The target is a carrier domain-containing protein from Flavobacteriaceae. The site of interest is a mostly helical surface where hydrophobic and acidic side chains lie close together, and the binder is an antibody Fv.

Target: MEITEKNLKEILKKSYHGDLDEIEMTSELSQIVDSLDMLDFYMHLEETYEIQIPDEDVDKLKTFQDVKQYIEEKLN

Starting design: VH: EVQLQQSGAELVRPGALVKLSCKASGFDENSDNIHWVKQRPEQGLELIGWIRISLGRIIYDPKFQDKASITADTSSNTAYLQLSSLTSEDTAVYYCARLDRHEIFYWGQGTTLTVSS VL: DIKMTQSPSSMSASLGESVTITCKASRDTFMLGSWYQQKPWKSPKTLIYYFDKLADGVPSRFSGSGSGQDYSLTISSLESDDTATYYCLQFGYMTETFGSGTKLELK

This is the structural model for those sequences.
């Protein structure tokens, strides 16, 4: 299963209501999305992909590219 | 305007179970994270855990995993903290708090729990 | 689990002086944290959010700064009303962590 920019944007928009078109795969999410929406985004990722994201992994998830790689590794 | 209304003070015996409540009003549904915080007499603030009411997702501090159970009723926008196997170490003020979009905590008035034989 | 080491645990200072309270996190918290003031028998009050932004209604003599793992709260021109306990909080992770608190007393 390939995780796409479109998939990640659909998950993010469950909590984030800003301009999704300005977010690219390499955008630094913490500069665009506030911390409450980021926490919700992580929780939606956990729910969608049936994974757990421990606190020690949070600082690895700075971009959609990081998220994609992280989830793909978890699912293998 | 944002408000958190907590249930009244409790006096209970050791070994009992208690359920505290926190009703939130004036919040945007999308940012309804309710935190529970413990403060023993003359001690600091300790996070017990928090719940995102809309998702039902709950995070506990590991110290409280076997002591606390956090739940919510989405229809009334109310979070609950259940504490079990009470001892004198559980005597404290328990706050609920809500983090808004601007990262500002709004705090309830606190509920005093006294565990006494 | 992320640790917040707050110092000092207590301090005394005179009216009009400036004091600085520090919190050190065990990992980068990305400026995602806050400072709170708590007076006896009262709920905490937010002073600073994002570690460097002043909350509405808070006097400008309060300021926050820092980056990475190291954060500070500075209170300039101390007033008697500043007698309180101060806490930092990090929320850059799913498990949020308070500092242990700093009790400030004016001489």
């Amino acid at each position: 299963m390939e995780i796409t920019e479109k998939n990640l944007k659909e998950i993010l928009k469950k909590s984030y209501h800003g301009d999704l078109d300005e977010i690219e795969m390499t955008s630094e999410l913490s500069q665009i999305v506030d911390s409450l929406d980021m926490l919700d985004f992580y929780m939606h990722l956990e729910e969608t992909y049936e994974i757990q994201i421990p606190d020690e992994d949070v600082d690895k998830l700075k971009t959609f590219q990081d998220v994609k790689q992280y989830i793909e590794e978890k699912l293998n | 305007e944002v408000q958190l209304q907590q249930s009244g003070a409790e006096l209970v015996r050791p070994g009992a179970l208690v359920k505290l409540s926190c009703k939130a009003s004036g919040f945007d549904e999308n940012s309804d994270n309710i935190h529970w915080v413990k403060q023993r007499p003359e001690q600091g603030l300790e996070l017990i855990g928090w719940i995102r009411i809309s998702l039902g997702r709950i995070i506990y501090d590991p110290k409280f995993q076997d002591k606390a159970s956090i739940t919510a009723d989405t229809s009334s926008n109310t979070a609950y903290l259940q504490l079990s196997s009470l001892t004198s170490e559980d005597t404290a003020v328990y706050y609920c708090a809500r983090l808004d979009r601007h990262e500002i905590f709004y705090w309830g008035q606190g509920t005093t729990l006294t565990v006494s034989s | 689990d992320i640790k917040m080491t707050q110092s000092p645990s207590s301090m005394s200072a005179s009216l009009g002086e400036s004091v600085t309270i520090t919190c050190k996190a065990s990992r980068d918290t990305f400026m995602l944290g806050s400072w709170y003031q708590q007076k006896p028998w009262k709920s905490p009050k937010t002073l600073i959010y994002y570690f460097d932004k002043l909350a509405d209604g808070v006097p400008s003599r309060f300021s926050g700064s820092g980056s990475g793992q190291d954060y500070s709260l500075t209170i300039s021109s101390l007033e008697s009303d500043d007698t309180a306990t101060y806490y930092c909080l990090q929320f850059g992770y799913m498990t949020e962590t308070f500092g242990s608190g700093t009790k400030l007393e004016l001489k």

Every structure and outcome here is computed, with nothing measured in a lab. Numbering runs sequentially along each chain. Antibody residues are marked VH or VL, and unmarked residues belong to the target.

Trial 1 mutates VH Ser54 to Lys and VL Thr29 to Ser, and ranks far better than the start. The starting design has no reliably predicted placement, but now the lysine forms a salt bridge with target Asp40, while the serine only grazes Asp59. Charge pairing is a plausible cause, though neither mutation is tested alone. Both enter the running best.

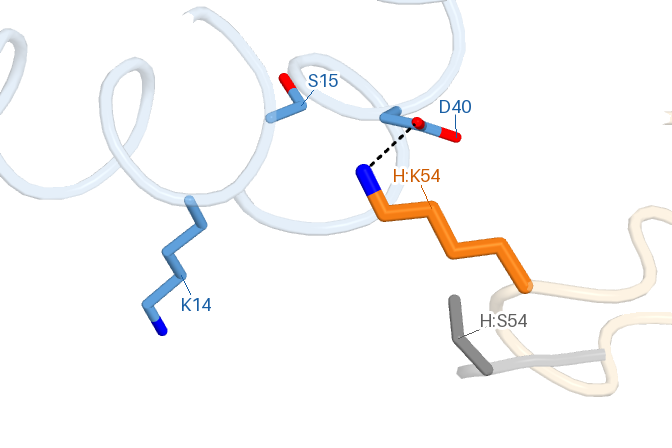
VH Ser54 to Lys, with the old side chain gray, the new one orange, and target Lys14, Ser15 and Asp40 blue. Only one of the repeated predictions is pictured each time, with dashes for its possible hydrogen bonds; the text goes by what most predictions agree on, which may be fewer bonds.

Trial 2 changes VL Ser29 to Val and VL Phe30 to Trp, and computed binding goes down sharply. The phenylalanine rests against Ser35, Met38, Leu39 and Tyr42, whereas the variant cannot be placed with confidence. Tryptophan may be too bulky here, but valine could share the blame.

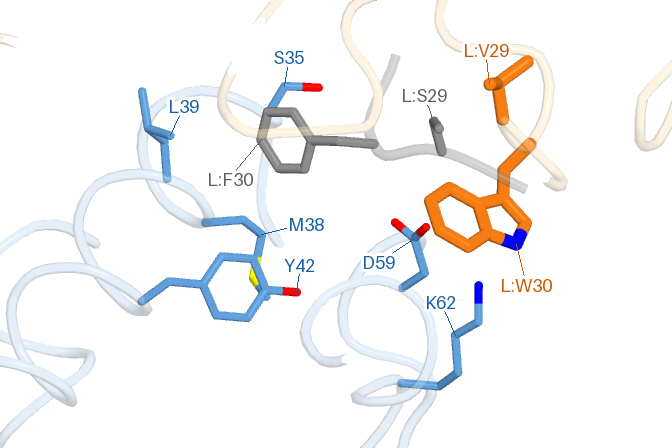
VL Ser29 to Val and VL Phe30 to Trp, overlaid on the earlier pose near Met38, Tyr42 and Asp59.

Trial 3, VH Arg52 to Tyr, ranks better. This CDR-H2 position trades its salt bridge with Asp40 for a hydrogen bond, and adds packing against Asp40 and Met43. With VH Lys54 already pairing with that aspartate, a ring probably offers more than a second positive charge. The tyrosine is kept.

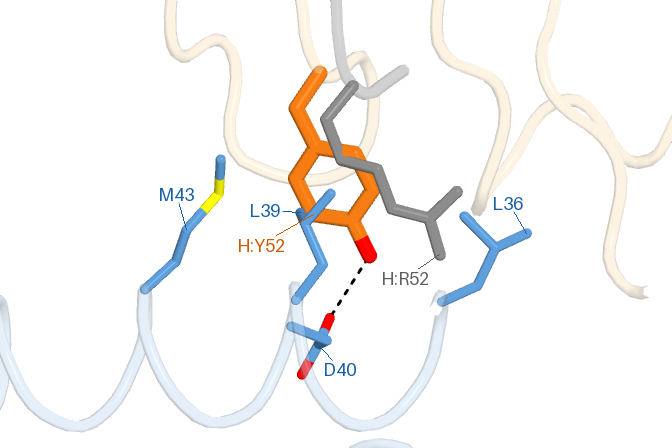
VH Arg52 to Tyr beside Asp40 and Met43.

Trial 4 combines VH Glu103 to Met with VL Thr95 to Ser and ranks worse. Methionine still touches Ser35 but loses glutamate's hydrogen bond to it. Serine preserves threonine's hydrogen bonds to Asp55 but, lacking the methyl group, no longer packs there. Either loss could matter.

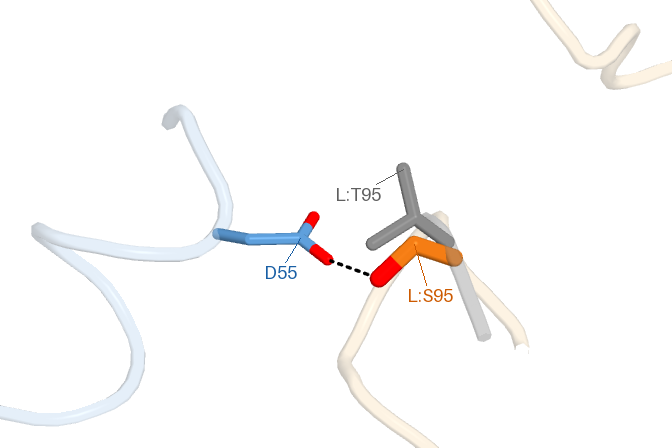
VL Thr95 to Ser next to Asp55.

In trial 5, VH Ile53 to Pro and VL Phe30 to Met send computed binding down. Methionine covers the ring's patch of Ser35, Met38 and Tyr42, and also reaches Leu39 and Val58, but the backbone hydrogen bond to Asp59 disappears. VH position 53 has no consistent target contact with either residue, so any effect of proline is probably on loop shape.

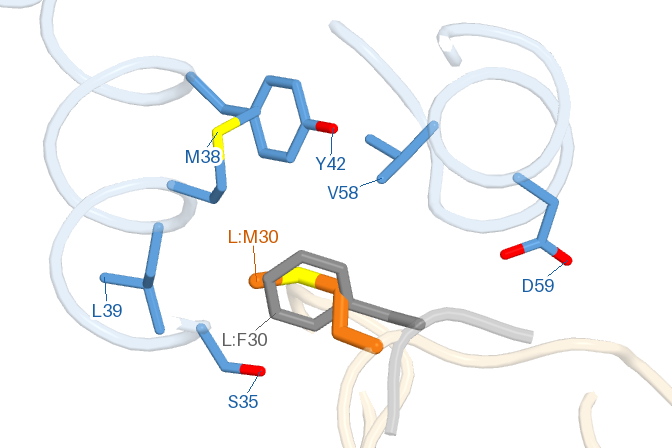
VL Phe30 to Met among Ser35, Met38, Tyr42 and Val58.

Trial 6 makes VL Phe30 to Met alone, and the ranking is essentially unchanged. Methionine lies against Leu39 and Tyr42 and retains the backbone bond to Asp59. Since it is tolerated, the previous drop likely comes from the proline or the combination. The running best keeps phenylalanine.

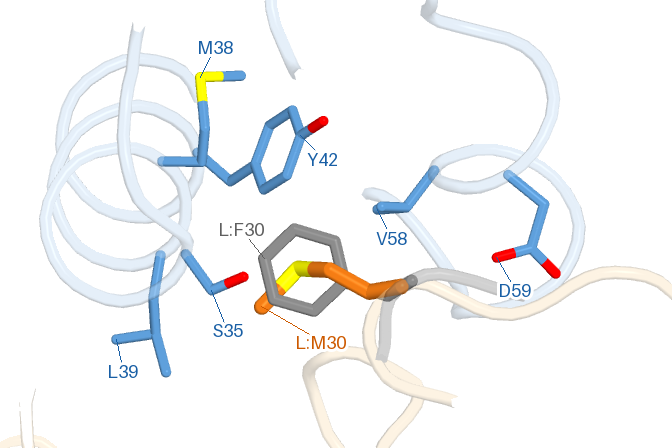
VL Phe30 to Met near Leu39, Tyr42 and Asp59.

Trial 7 brings VH Ile104 to Ser and VL Met94 to Leu, and computed binding goes up. The VH position makes no lasting contact before or after, and the VL position holds the same backbone hydrogen bond to Asp55. The contacts do not explain the gain. Both mutations are carried forward.

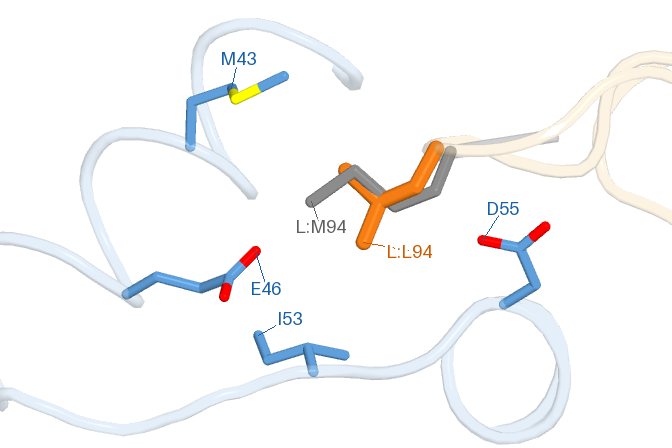
VL Met94 to Leu with Met43, Glu46, Ile53 and Asp55.

Trial 8, VL Arg27 to Tyr, ranks worse. Arginine lies against Glu56, and tyrosine touches both Glu56 and Asp55. Despite the wider contact, removing a positive charge beside these acidic residues may cost more than the ring returns.

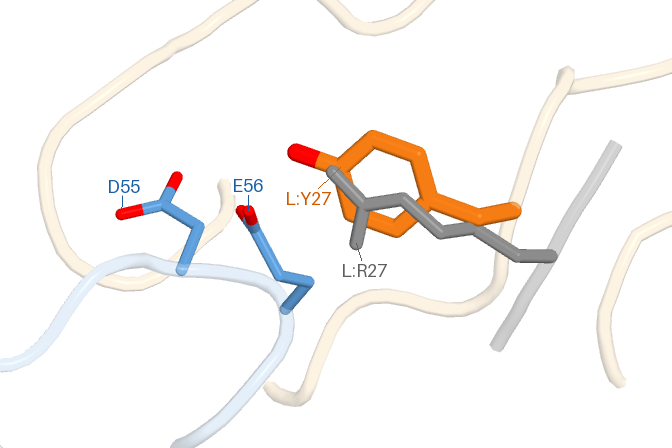
VL Arg27 to Tyr beside Asp55 and Glu56.

With VH Arg101 to Lys and VL Met31 to Phe, trial 9 lowers computed binding. The CDR-H3 arginine forms salt bridges with Asp34 and Asp37 and leans on Leu36. Lysine has the same charge but lacks the broad guanidinium group, and merely brushes Leu36. Phenylalanine extends methionine's Ser35 contact to Leu36 and Leu39, while VL Phe91 loses Leu39. The missing salt bridges are a likely, though unisolated, cause.

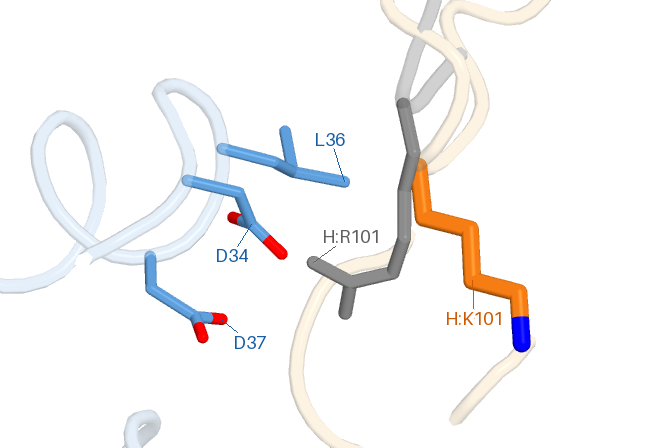
VH Arg101 to Lys near Asp34, Leu36 and Asp37.

Trial 10 pairs VH Asn33 to Phe with VH Glu103 to Met, and computed binding holds roughly level. Phenylalanine reaches Leu36, Leu39 and Met43, where asparagine has no stable contact. Methionine exchanges the Ser35 hydrogen bond for packing on both leucines. However, VH Trp50 and VL Phe91 lose Leu39, and VH Leu99 loses Leu36, so new packing seems mostly to replace old. Neither mutation is kept.

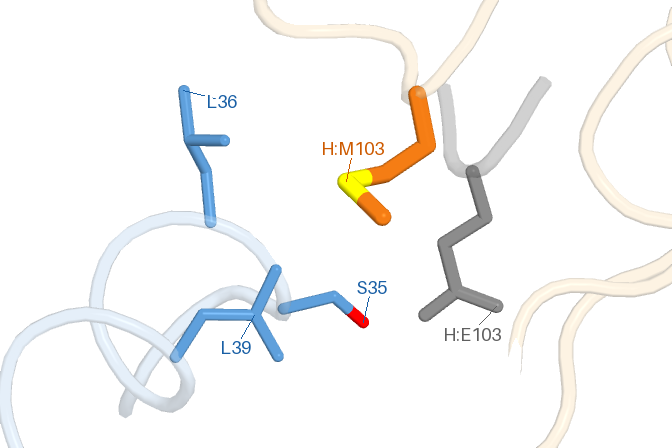
VH Glu103 to Met with Ser35, Leu36 and Leu39.

Trial 11 takes VH Tyr52 to Thr and ranks far worse. The short threonine loses Asp40 and scarcely reaches Met43. The antibody shifts on the target, and VH Lys54 gives up both its Asp40 salt bridge and its hydrogen bond to the Lys14 backbone. A hydroxyl apparently needs the ring's reach to be useful here.

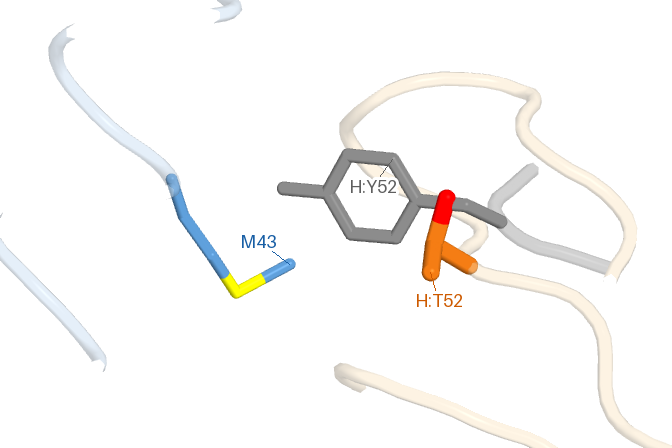
VH Tyr52 to Thr near Met43, with the earlier binder overlaid on the new pose.

In trial 12, VH Ser31 to Arg and VL Phe30 to Asn drive computed binding steeply down. Arginine turns a glancing touch on Leu36 into packing and adds a salt bridge with Asp37. The small, polar asparagine lets go of Ser35, Met38, Tyr42 and Val58. Given methionine's tolerance at this VL position, lost hydrophobic coverage is the likelier cause.

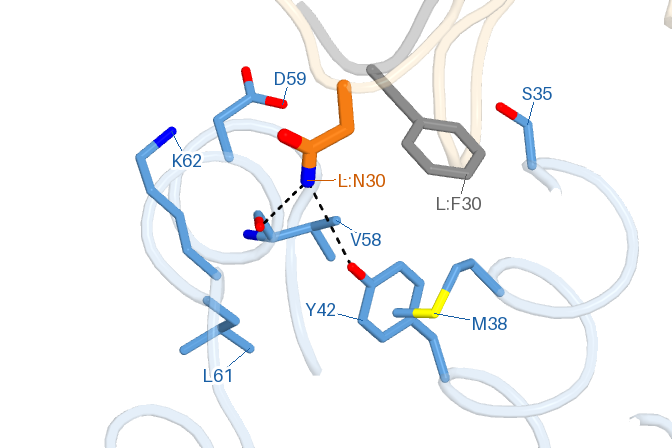
VL Phe30 to Asn with Ser35, Met38, Tyr42 and Val58.

Trial 13 tests VH Asn33 to Phe by itself, and it ranks worse. The ring gains Leu39, but VH Trp50 loses that residue, VH Leu99 loses Leu36, and VH Glu103 loses its hydrogen bond to Ser35. This suggests crowding, and implies that the methionine in trial 10 offsets the ring's cost.

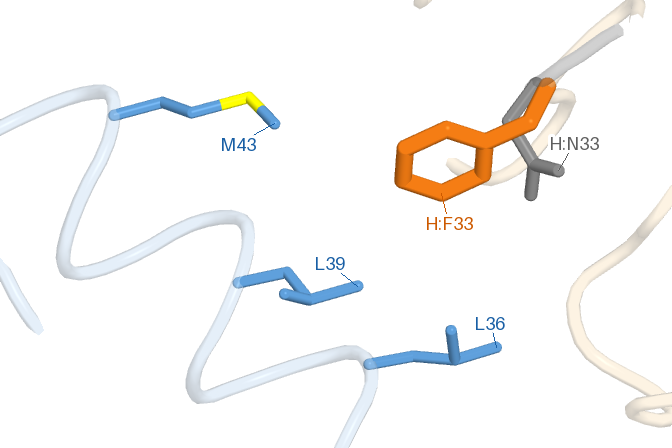
VH Asn33 to Phe near Leu36, Leu39 and Met43.

Trial 14 changes VL Phe91 to Arg and VL Tyr93 to Gln, and computed binding falls a long way. In this CDR-L3 loop, phenylalanine contacts Leu39, while tyrosine spans Leu39, Tyr42, Met43, Glu46, Ile53 and Val58 and hydrogen-bonds to Glu46. Glutamine retains only Tyr42 and Val58 from that set, arginine just skims Ser35, and the pose moves. Polar replacements seem ill suited to this largely hydrophobic surface.

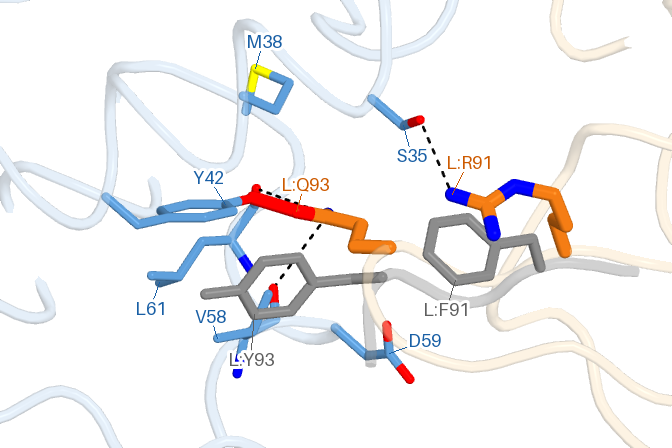
VL Phe91 to Arg and VL Tyr93 to Gln near Ser35, Tyr42 and Val58, with the earlier binder overlaid on the new pose.

Trial 15, VH Leu99 to Arg with VL Tyr93 to Pro, ranks far worse. Arginine swaps leucine's packing on Leu36 for a hydrogen bond to Ser35. Proline keeps Leu39, Tyr42 and Val58 but misses Met43, Glu46 and Ile53, and the antibody changes position. Both mutations remove packing, so either may be responsible.

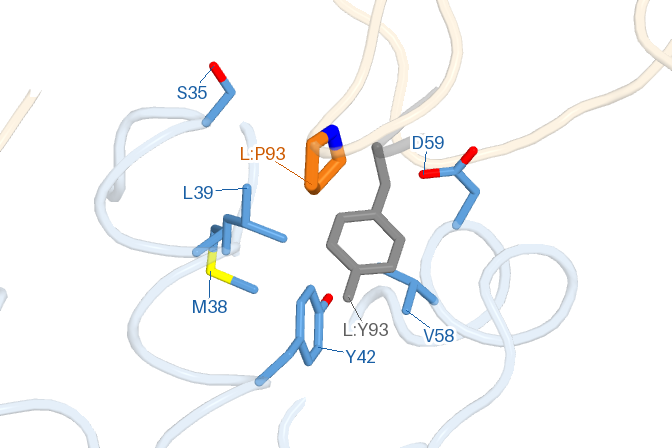
VL Tyr93 to Pro near Leu39, Tyr42 and Val58, with the earlier binder overlaid on the new pose.

In trial 16, VL Tyr93 to Phe sends computed binding sharply down. Most of the ring's packing survives, but removing the hydroxyl eliminates the Glu46 hydrogen bond, and contact with Ile53 goes too. New contacts with Asp55 do not compensate. The hydroxyl probably anchors the ring, and all three replacements tried here lack it.

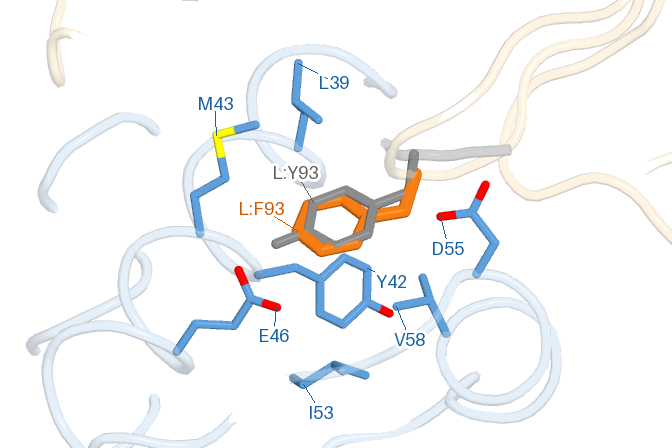
VL Tyr93 to Phe among Tyr42, Met43, Glu46, Ile53 and Asp55.

The overall best is the design from trial 7, which ranks far better than the start and has a confidently predicted interface. It carries VH Arg52 to Tyr, VH Ser54 to Lys, VH Ile104 to Ser, VL Thr29 to Ser and VL Met94 to Leu.

Final design: VH: EVQLQQSGAELVRPGALVKLSCKASGFDENSDNIHWVKQRPEQGLELIGWIYIKLGRIIYDPKFQDKASITADTSSNTAYLQLSSLTSEDTAVYYCARLDRHESFYWGQGTTLTVSS VL: DIKMTQSPSSMSASLGESVTITCKASRDSFMLGSWYQQKPWKSPKTLIYYFDKLADGVPSRFSGSGSGQDYSLTISSLESDDTATYYCLQFGYLTETFGSGTKLELK

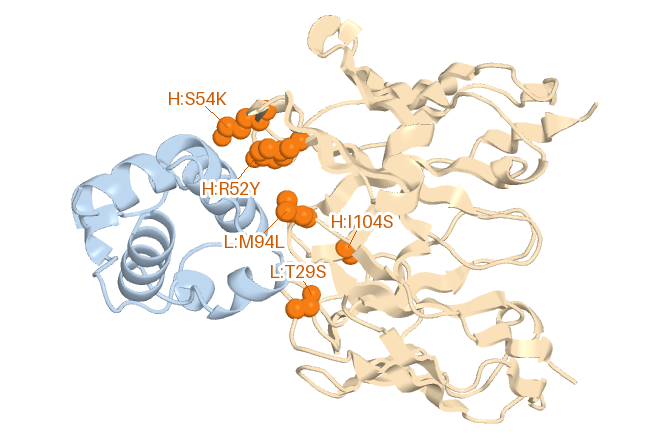
The final complex, with the target pale blue, the binder pale orange, and side chains that differ from the start as orange spheres.

Against this target, the predictions favor covering the hydrophobic helical face while pairing with the acidic residues around it. The clearest preferences are for tyrosines that do both: VH Tyr52 at Asp40 and Met43, and VL Tyr93 at Glu46 and the neighboring hydrophobic patch. VL position 30 suits phenylalanine or methionine. Positive side chains appear useful at VH Lys54, VH Arg101 and VL Arg27, although only the last is tested alone. VH Trp50, VH Leu99 and VL Phe91 complete the modelled packing over Leu36 and Leu39, and VL Thr95 hydrogen-bonds to Asp55.

The predictions disfavor replacing either tyrosine, putting polar residues in place of hydrophobic packing, and adding bulk, as at VH position 33, where other side chains already cover the target.